Designing a nanobody against hydroxymyristoyl-ACP dehydratase

The target is hydroxymyristoyl-ACP dehydratase from Xanthocytophaga: MLINNLYTILQFEHQEKIEVSAQINVSHPIFKGHFPSMPILPGVCMVQLVKELIEEVHPHQTLLTHAGNIKFLSVINPEINDKVKVTIEIRNSDTNTITFTSSISQDQTIVFKFTGQLQNI

The starting nanobody, numbered sequentially along its chain, is: QVQLQESGGGSVQAGGSLKLSCAASGRTFSVHTVGWFRQAPGQDREFVATIQHDGSTKYADSVKGRFTISRDNAKNTGYLQMNSLKPEDTAVYYCAATLVTDATTVGQYHYWGQGTQVTVSS

The two are predicted to dock like this:
């Protein structure tokens, strides 16, 4: 799990949408390899972060079965700005599946969009 | 996804001790902040103590030096050791959990137990 390792939660709210403020650990070893001259948060970490936040409010363990639309609109360099806001909207939820949309923003600018499906395991 | 159940409440005389337990079930407890809150009749639910995933703690001023919060992640259990109990400690005690770090307010906690009664007679 990346929570409390790569990122920590500063605020967590779930009314209609999941809305989270988090701080990226700029000292995390992953940034030595990605990349040695400039830390950039890997796209797979953003996908995993969204999945972990959905699983917090969902009563079951899940498997990501579909990563539909993924858009990387800007890089996240945690040396420049280590704060992110994550917004997740559950669009459909039945007994075994969750369909969702999500975005990550910095300073009100959306840097990442991710639509997908999780399935209970 | 976290379900919480308190135990260890009861009645004691002033100056006595009790140890409360908070058993968690569901997904990984070790990533959560654990909090204890209390509510006396006619009062709002008030903060007592919190322990983060890394073991760091905070206490309400009214309980510092008398209460100790701890956790055992292998057993998915939080604890509140209450020493030197006073009649004003009489309340229903609630265990709570959240992903938020440094959480000391009711609104920051998302999972709550049903509560356990602690009564301290003079």
């Amino acid at each position: 799990m990346l929570i409390n390792n790569l990122y920590t939660i500063l605020q967590f709210e779930h009314q209609e949408k999941i809305e989270v403020s988090a701080q990226i650990n700029v000292s995390h070893p992953i940034f030595k390899g990605h990349f040695p001259s400039m830390p950039i948060l890997p796209g797979v970490c953003m996908v995993q972060l969204v999945k972990e936040l959905i699983e917090e409010v969902h009563p079951h363990q899940t498997l990501l079965t579909h990563a539909g639309n993924i858009k990387f609109l800007s890089v996240i360099n945690p040396e420049i700005n280590d704060k992110v806001k994550v917004t997740i909207e559950i669009r459909n939820s039945d007994t075994n599946t969750i369909t969702f949309t999500s975005s990550i923003s910095q300073d009100q600018t959306i840097v990442f969009k991710f639509t997908g499906q999780l399935q209970n395991i | 996804q976290v379900q919480l159940q308190e135990s260890g409440g009861g009645s004691v005389q002033a100056g006595g001790s009790l140890k409360l337990s908070c058993a968690a079930s569901g997904r990984t407890f070790s990533v959560h902040t654990v909090g204890w809150f209390r509510q006396a009749p006619g009062q709002d639910r008030e903060f007592v103590a919190t322990i983060q995933h890394d073991g760091s703690t905070k206490y309400a001023d009214s309980v510092k030096g008398r209460f100790t919060i701890s956790r055992d992640n292998a057993k998915n259990t939080g604890y509140l050791q209450m020493n030197s109990l006073k009649p004003e400690d009489t309340a229903v005690y609630y265990c709570a959990a959240t992903l938020v770090t440094d959480a000391t307010t009711v609104g920051q906690y998302h999972y709550w137990g049903q509560g356990t009664q602690v009564t301290v007679s003079s």

Every structure and every effect on binding described here is a computed prediction, not a measurement.

The first variant, Y111->W in the nanobody's CDR3, ranks lower than the starting design. The tyrosine rests against E56, a helix residue of the target, and hydrogen bonds to both its side chain and its backbone. Tryptophan is bulkier and lacks the hydroxyl, which may make it a poor fit, but the prediction is too uncertain to say where it sits.

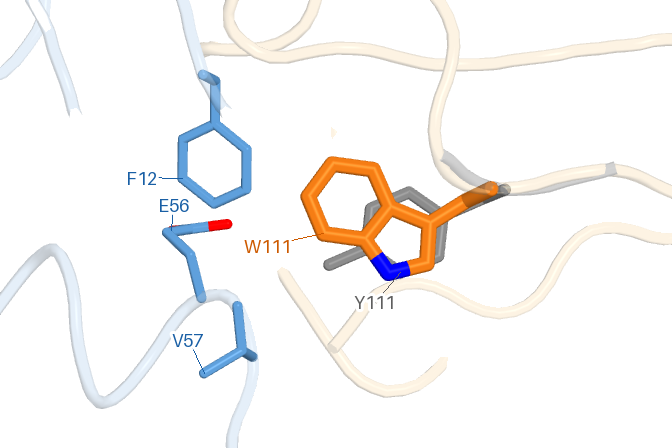
Y111->W near target residues F12, E56 and V57, with the old side chain in gray, the new one in orange and the target's residues in blue. In every panel, a dashed line is a polar contact in that particular model; the text counts only contacts that most of the models share.

V100->I, also in CDR3, is predicted to diminish binding. Valine lies against L10, Q11 and F12 on a strand of the target, and isoleucine touches the same residues. The contacts don't explain the loss, though the extra carbon may be awkward to accommodate.

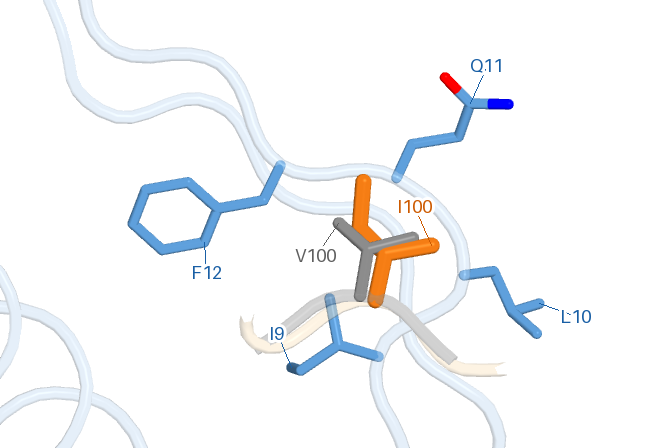
V100->I alongside target residues I9, L10, Q11 and F12.

The CDR3 mutation H110->M is expected to enhance affinity. Histidine leans on the target's F12 and hydrogen bonds to its backbone. Methionine gives up that bond but stays against F12 and also reaches the target's E56. A flexible, nonpolar side chain spanning strand and helix seems to be worth more here than the polar contact. This variant becomes the current lead.

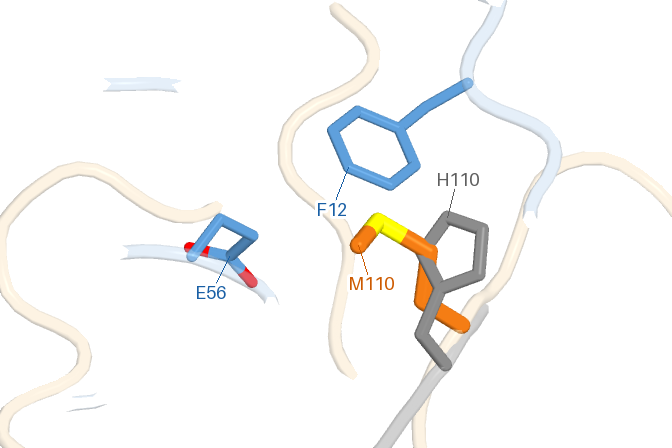
H110->M with target residues F12 and E56.

In CDR1, R27->P is disfavored by the calculation. In the current lead, the arginine forms a salt bridge with the target's E56, hydrogen bonds to its backbone, and lies against both E56 and P59. Proline keeps no lasting contact with the target, and the nanobody's Y111 also loses its bond to the E56 backbone. A short, uncharged ring probably cannot replace arginine's reach, and it may constrain the loop as well.

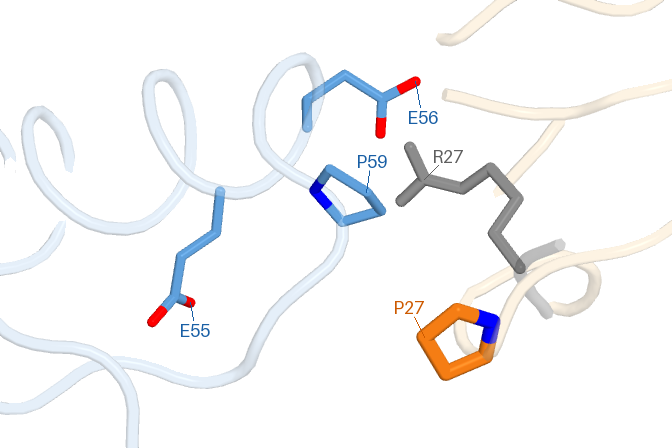
R27->P near target residues E55, E56 and P59.

V100->A ranks far lower than the current lead. The nanobody's valine sits against L10 and Q11 of the target, whereas alanine touches only I9, so much of the nonpolar cover on this strand appears to go. With isoleucine also disfavored, the position seems to call for a side chain of just valine's size.

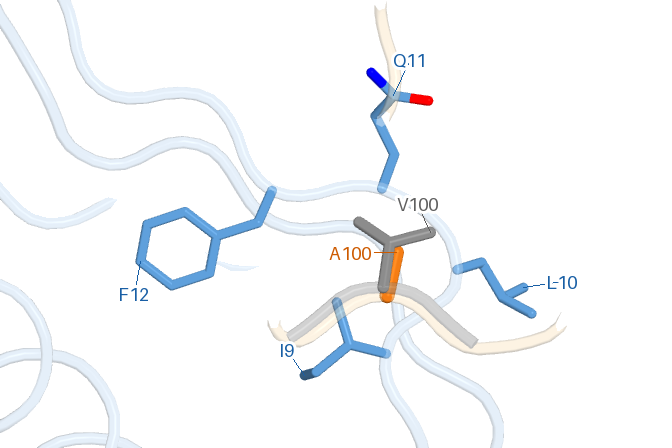
V100->A beside target residues I9, L10, Q11 and F12.

The CDR3 double mutation L99->S/Y111->D is predicted to diminish binding sharply. Leucine nestles among the target's I3, I9, F12 and E56. Serine gains a hydrogen bond to E56 but leaves the hydrophobic residues behind. Aspartate at 111 makes none of tyrosine's contacts, and its negative charge is a poor match for a glutamate. Elsewhere, the nanobody's M110 slips off E56, while its Q1 picks up a backbone hydrogen bond to the target's E55 and touches V57. Either mutation could do harm, and this variant cannot divide the loss between them.

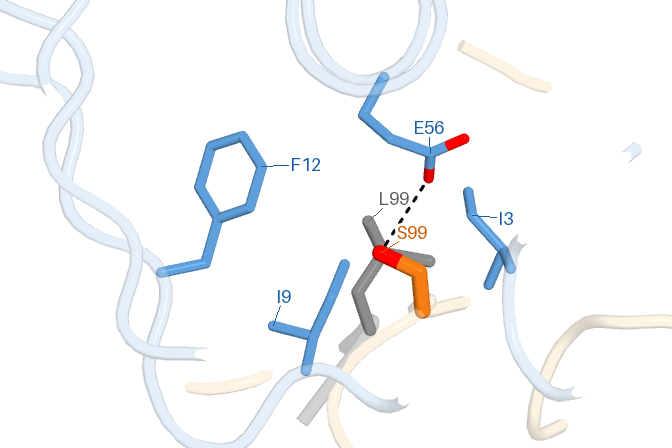
L99->S with target residues I3, I9, F12 and E56.

H53->I, in CDR2, is strongly disfavored. Both histidine and isoleucine rest against N4, in a loop near the target's N-terminus, so the contacts give no clear reason for so large a drop. One possibility is that a flat, polar ring suits the asparagine's amide better than a branched hydrocarbon does.

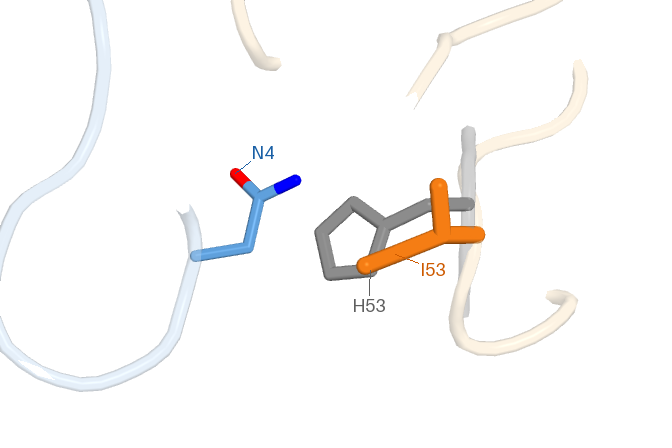
H53->I next to target residue N4.

With L99->K in CDR3, the design ranks far lower. The leucine's contacts with the target's I3, I9, F12 and E56 are gone from the picture, and the model offers no reliable placement for the lysine. A positive charge might look attractive near E56, but the site is mostly hydrophobic, and burying a charge there is likely to be costly.

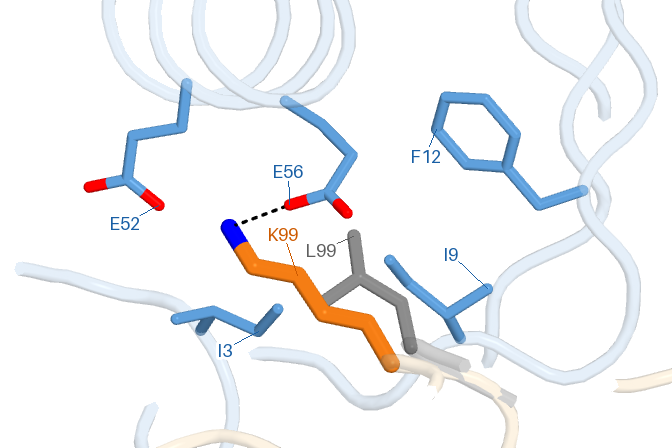
L99->K among target residues I3, I9, F12, E52 and E56.

T101->V, further along CDR3, is predicted to boost binding. Threonine engages the backbone of the target's I9 through both its own backbone and its hydroxyl. Valine, which has nearly the same shape, keeps only the backbone pairing. No new contact accounts for the gain, but valine favors an extended backbone and has no hydroxyl to strip of water, which may suit the edge of a strand. The current lead now carries M110 and V101.

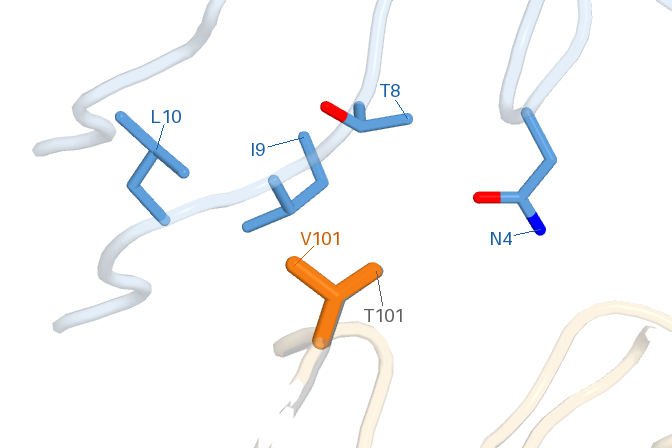
T101->V beside target residues N4, T8, I9 and L10.

At the same position, V101->Q is expected to reduce affinity. Glutamine preserves the backbone pairing with the target's I9, adds a hydrogen bond to N4 and touches T8. Meanwhile the nanobody's R27 loses its salt bridge and other contacts with the target's E56, and its Q1 forms a backbone bond there. Extra contacts do not guarantee a better design: taken with the threonine result, this suggests that a compact, nonpolar residue fits 101 better than a polar one.

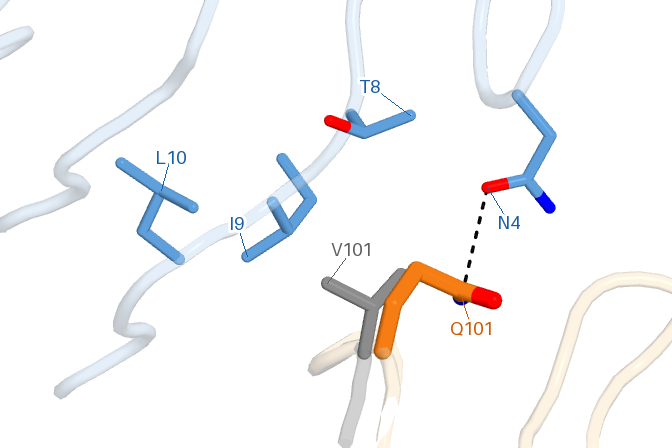
V101->Q beside target residues N4, T8, I9 and L10.

Q52->N/T104->V, which alters CDR2 and CDR3 together, ranks lower than the current lead. Neither position has a consistent contact with the target before or after, so the interface offers no explanation. An effect on the shape of the nanobody's loops is possible, and it could come from either mutation.

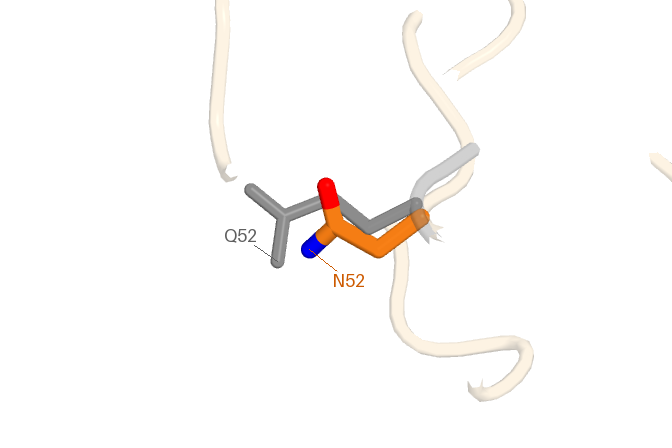
Q52->N, with no target residue close enough to be drawn.

The calculation favors G26->L/L99->I, in CDR1 and CDR3. Glycine only grazes the target's P59, and leucine at 26 has no steady partner on the target. Isoleucine at 99 keeps the same neighbors as before, the target's I3, I9, F12 and E56. The visible change is in the rest of CDR1, where R27 leaves E56 and settles against the target's H60, and T28 meets the target's M1. The gain might come from this rearrangement or from a better fit at 99, and neither mutation can be credited alone. Both join the current lead.

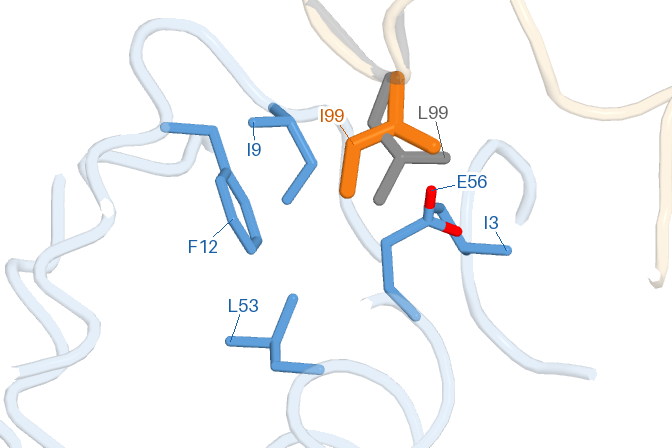
L99->I with target residues I3, I9, F12, L53 and E56.

V31->S/I99->L, again in CDR1 and CDR3, leaves predicted binding about the same. Serine keeps the backbone hydrogen bond that valine makes to the target's N4 but no longer touches I3, and the nanobody's neighboring H32 stops resting on the target's E56. Leucine at 99 fills the same site as isoleucine. Unless the two effects cancel, position 31 matters mainly for its backbone, and 99 accepts either hydrophobic residue. The current lead keeps V31 and I99.

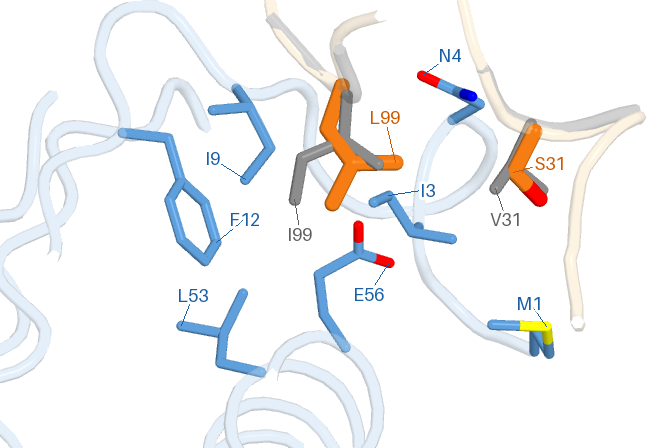
I99->L and V31->S with target residues M1, I3, N4, I9, F12, L53 and E56.

Y111->V in CDR3 is predicted to diminish binding. Tyrosine's hydrogen bonds and close fit to the target's E56 disappear, and valine finds nothing to replace them. Since the larger tryptophan also ranks lower, the likely requirement is tyrosine's particular combination of a ring and a hydroxyl at its tip.

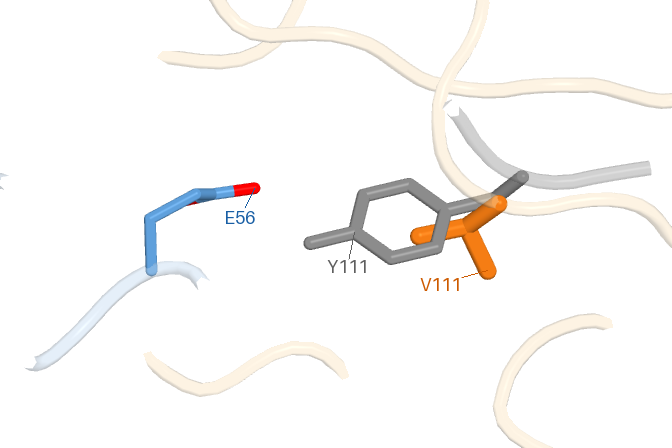
Y111->V near target residue E56.

R27->K in CDR1 makes no appreciable difference to the ranking. Arginine at this stage lies along the target's P59 and H60. Lysine shifts to H60 and Q61 and hydrogen bonds to the H60 backbone. Either long, positively charged side chain appears to serve against this loop, in contrast to the earlier proline, and the current lead retains arginine.

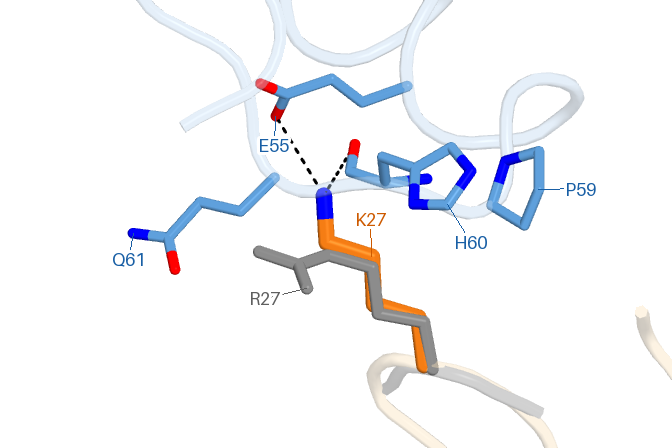
R27->K near target residues E55, P59, H60 and Q61.

The best design overall carries G26->L/L99->I/T101->V/H110->M. It ranks far higher than the starting nanobody, and its interface is predicted with confidence. Its sequence is: QVQLQESGGGSVQAGGSLKLSCAASLRTFSVHTVGWFRQAPGQDREFVATIQHDGSTKYADSVKGRFTISRDNAKNTGYLQMNSLKPEDTAVYYCAATIVVDATTVGQYMYWGQGTQVTVSS

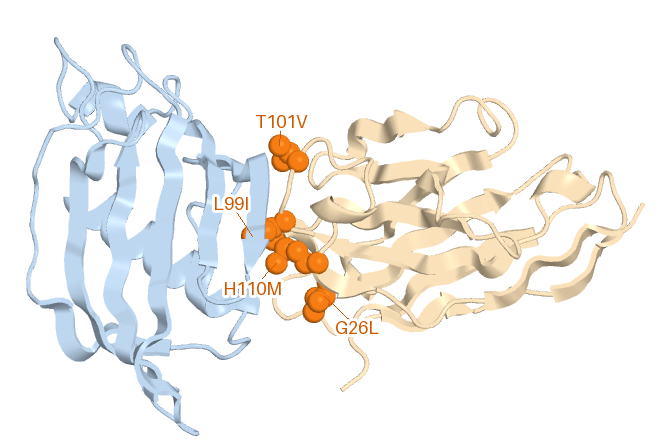
The whole final complex, with the target in pale blue, the nanobody in pale orange and the side chains that differ from the start as orange spheres.

The predictions favor a binder whose CDR3 lays well-fitted nonpolar side chains along the target's strand from I9 to F12 and across to E56 on the helix. Binder position 99 wants isoleucine or leucine for the patch formed by the target's I3, I9 and F12. Position 100 prefers valine to both a larger and a smaller residue. Valine also does best at 101, where the backbone pairs with the target's I9, and methionine at 110 spans the target's F12 and E56.

Around that core, the favored polar residues are tyrosine at 111, hydrogen bonding to the target's E56, and histidine at 53, against the target's N4. The binder's H32 also bonds to E56, though no variant tests it. Position 27 takes arginine or lysine, and 31 appears to tolerate serine with its backbone bond to the target's N4 intact. Leucine at 26 is part of the best design, but its own contribution is unresolved.

The calculations argue against lysine at 99, proline at 27, isoleucine at 53 and replacing the tyrosine at 111, and they disfavor the pairs L99->S/Y111->D and Q52->N/T104->V. They also caution against choosing a side chain just for an extra hydrogen bond, since at both 101 and 110 the nonpolar residue that gives one up is predicted to bind better.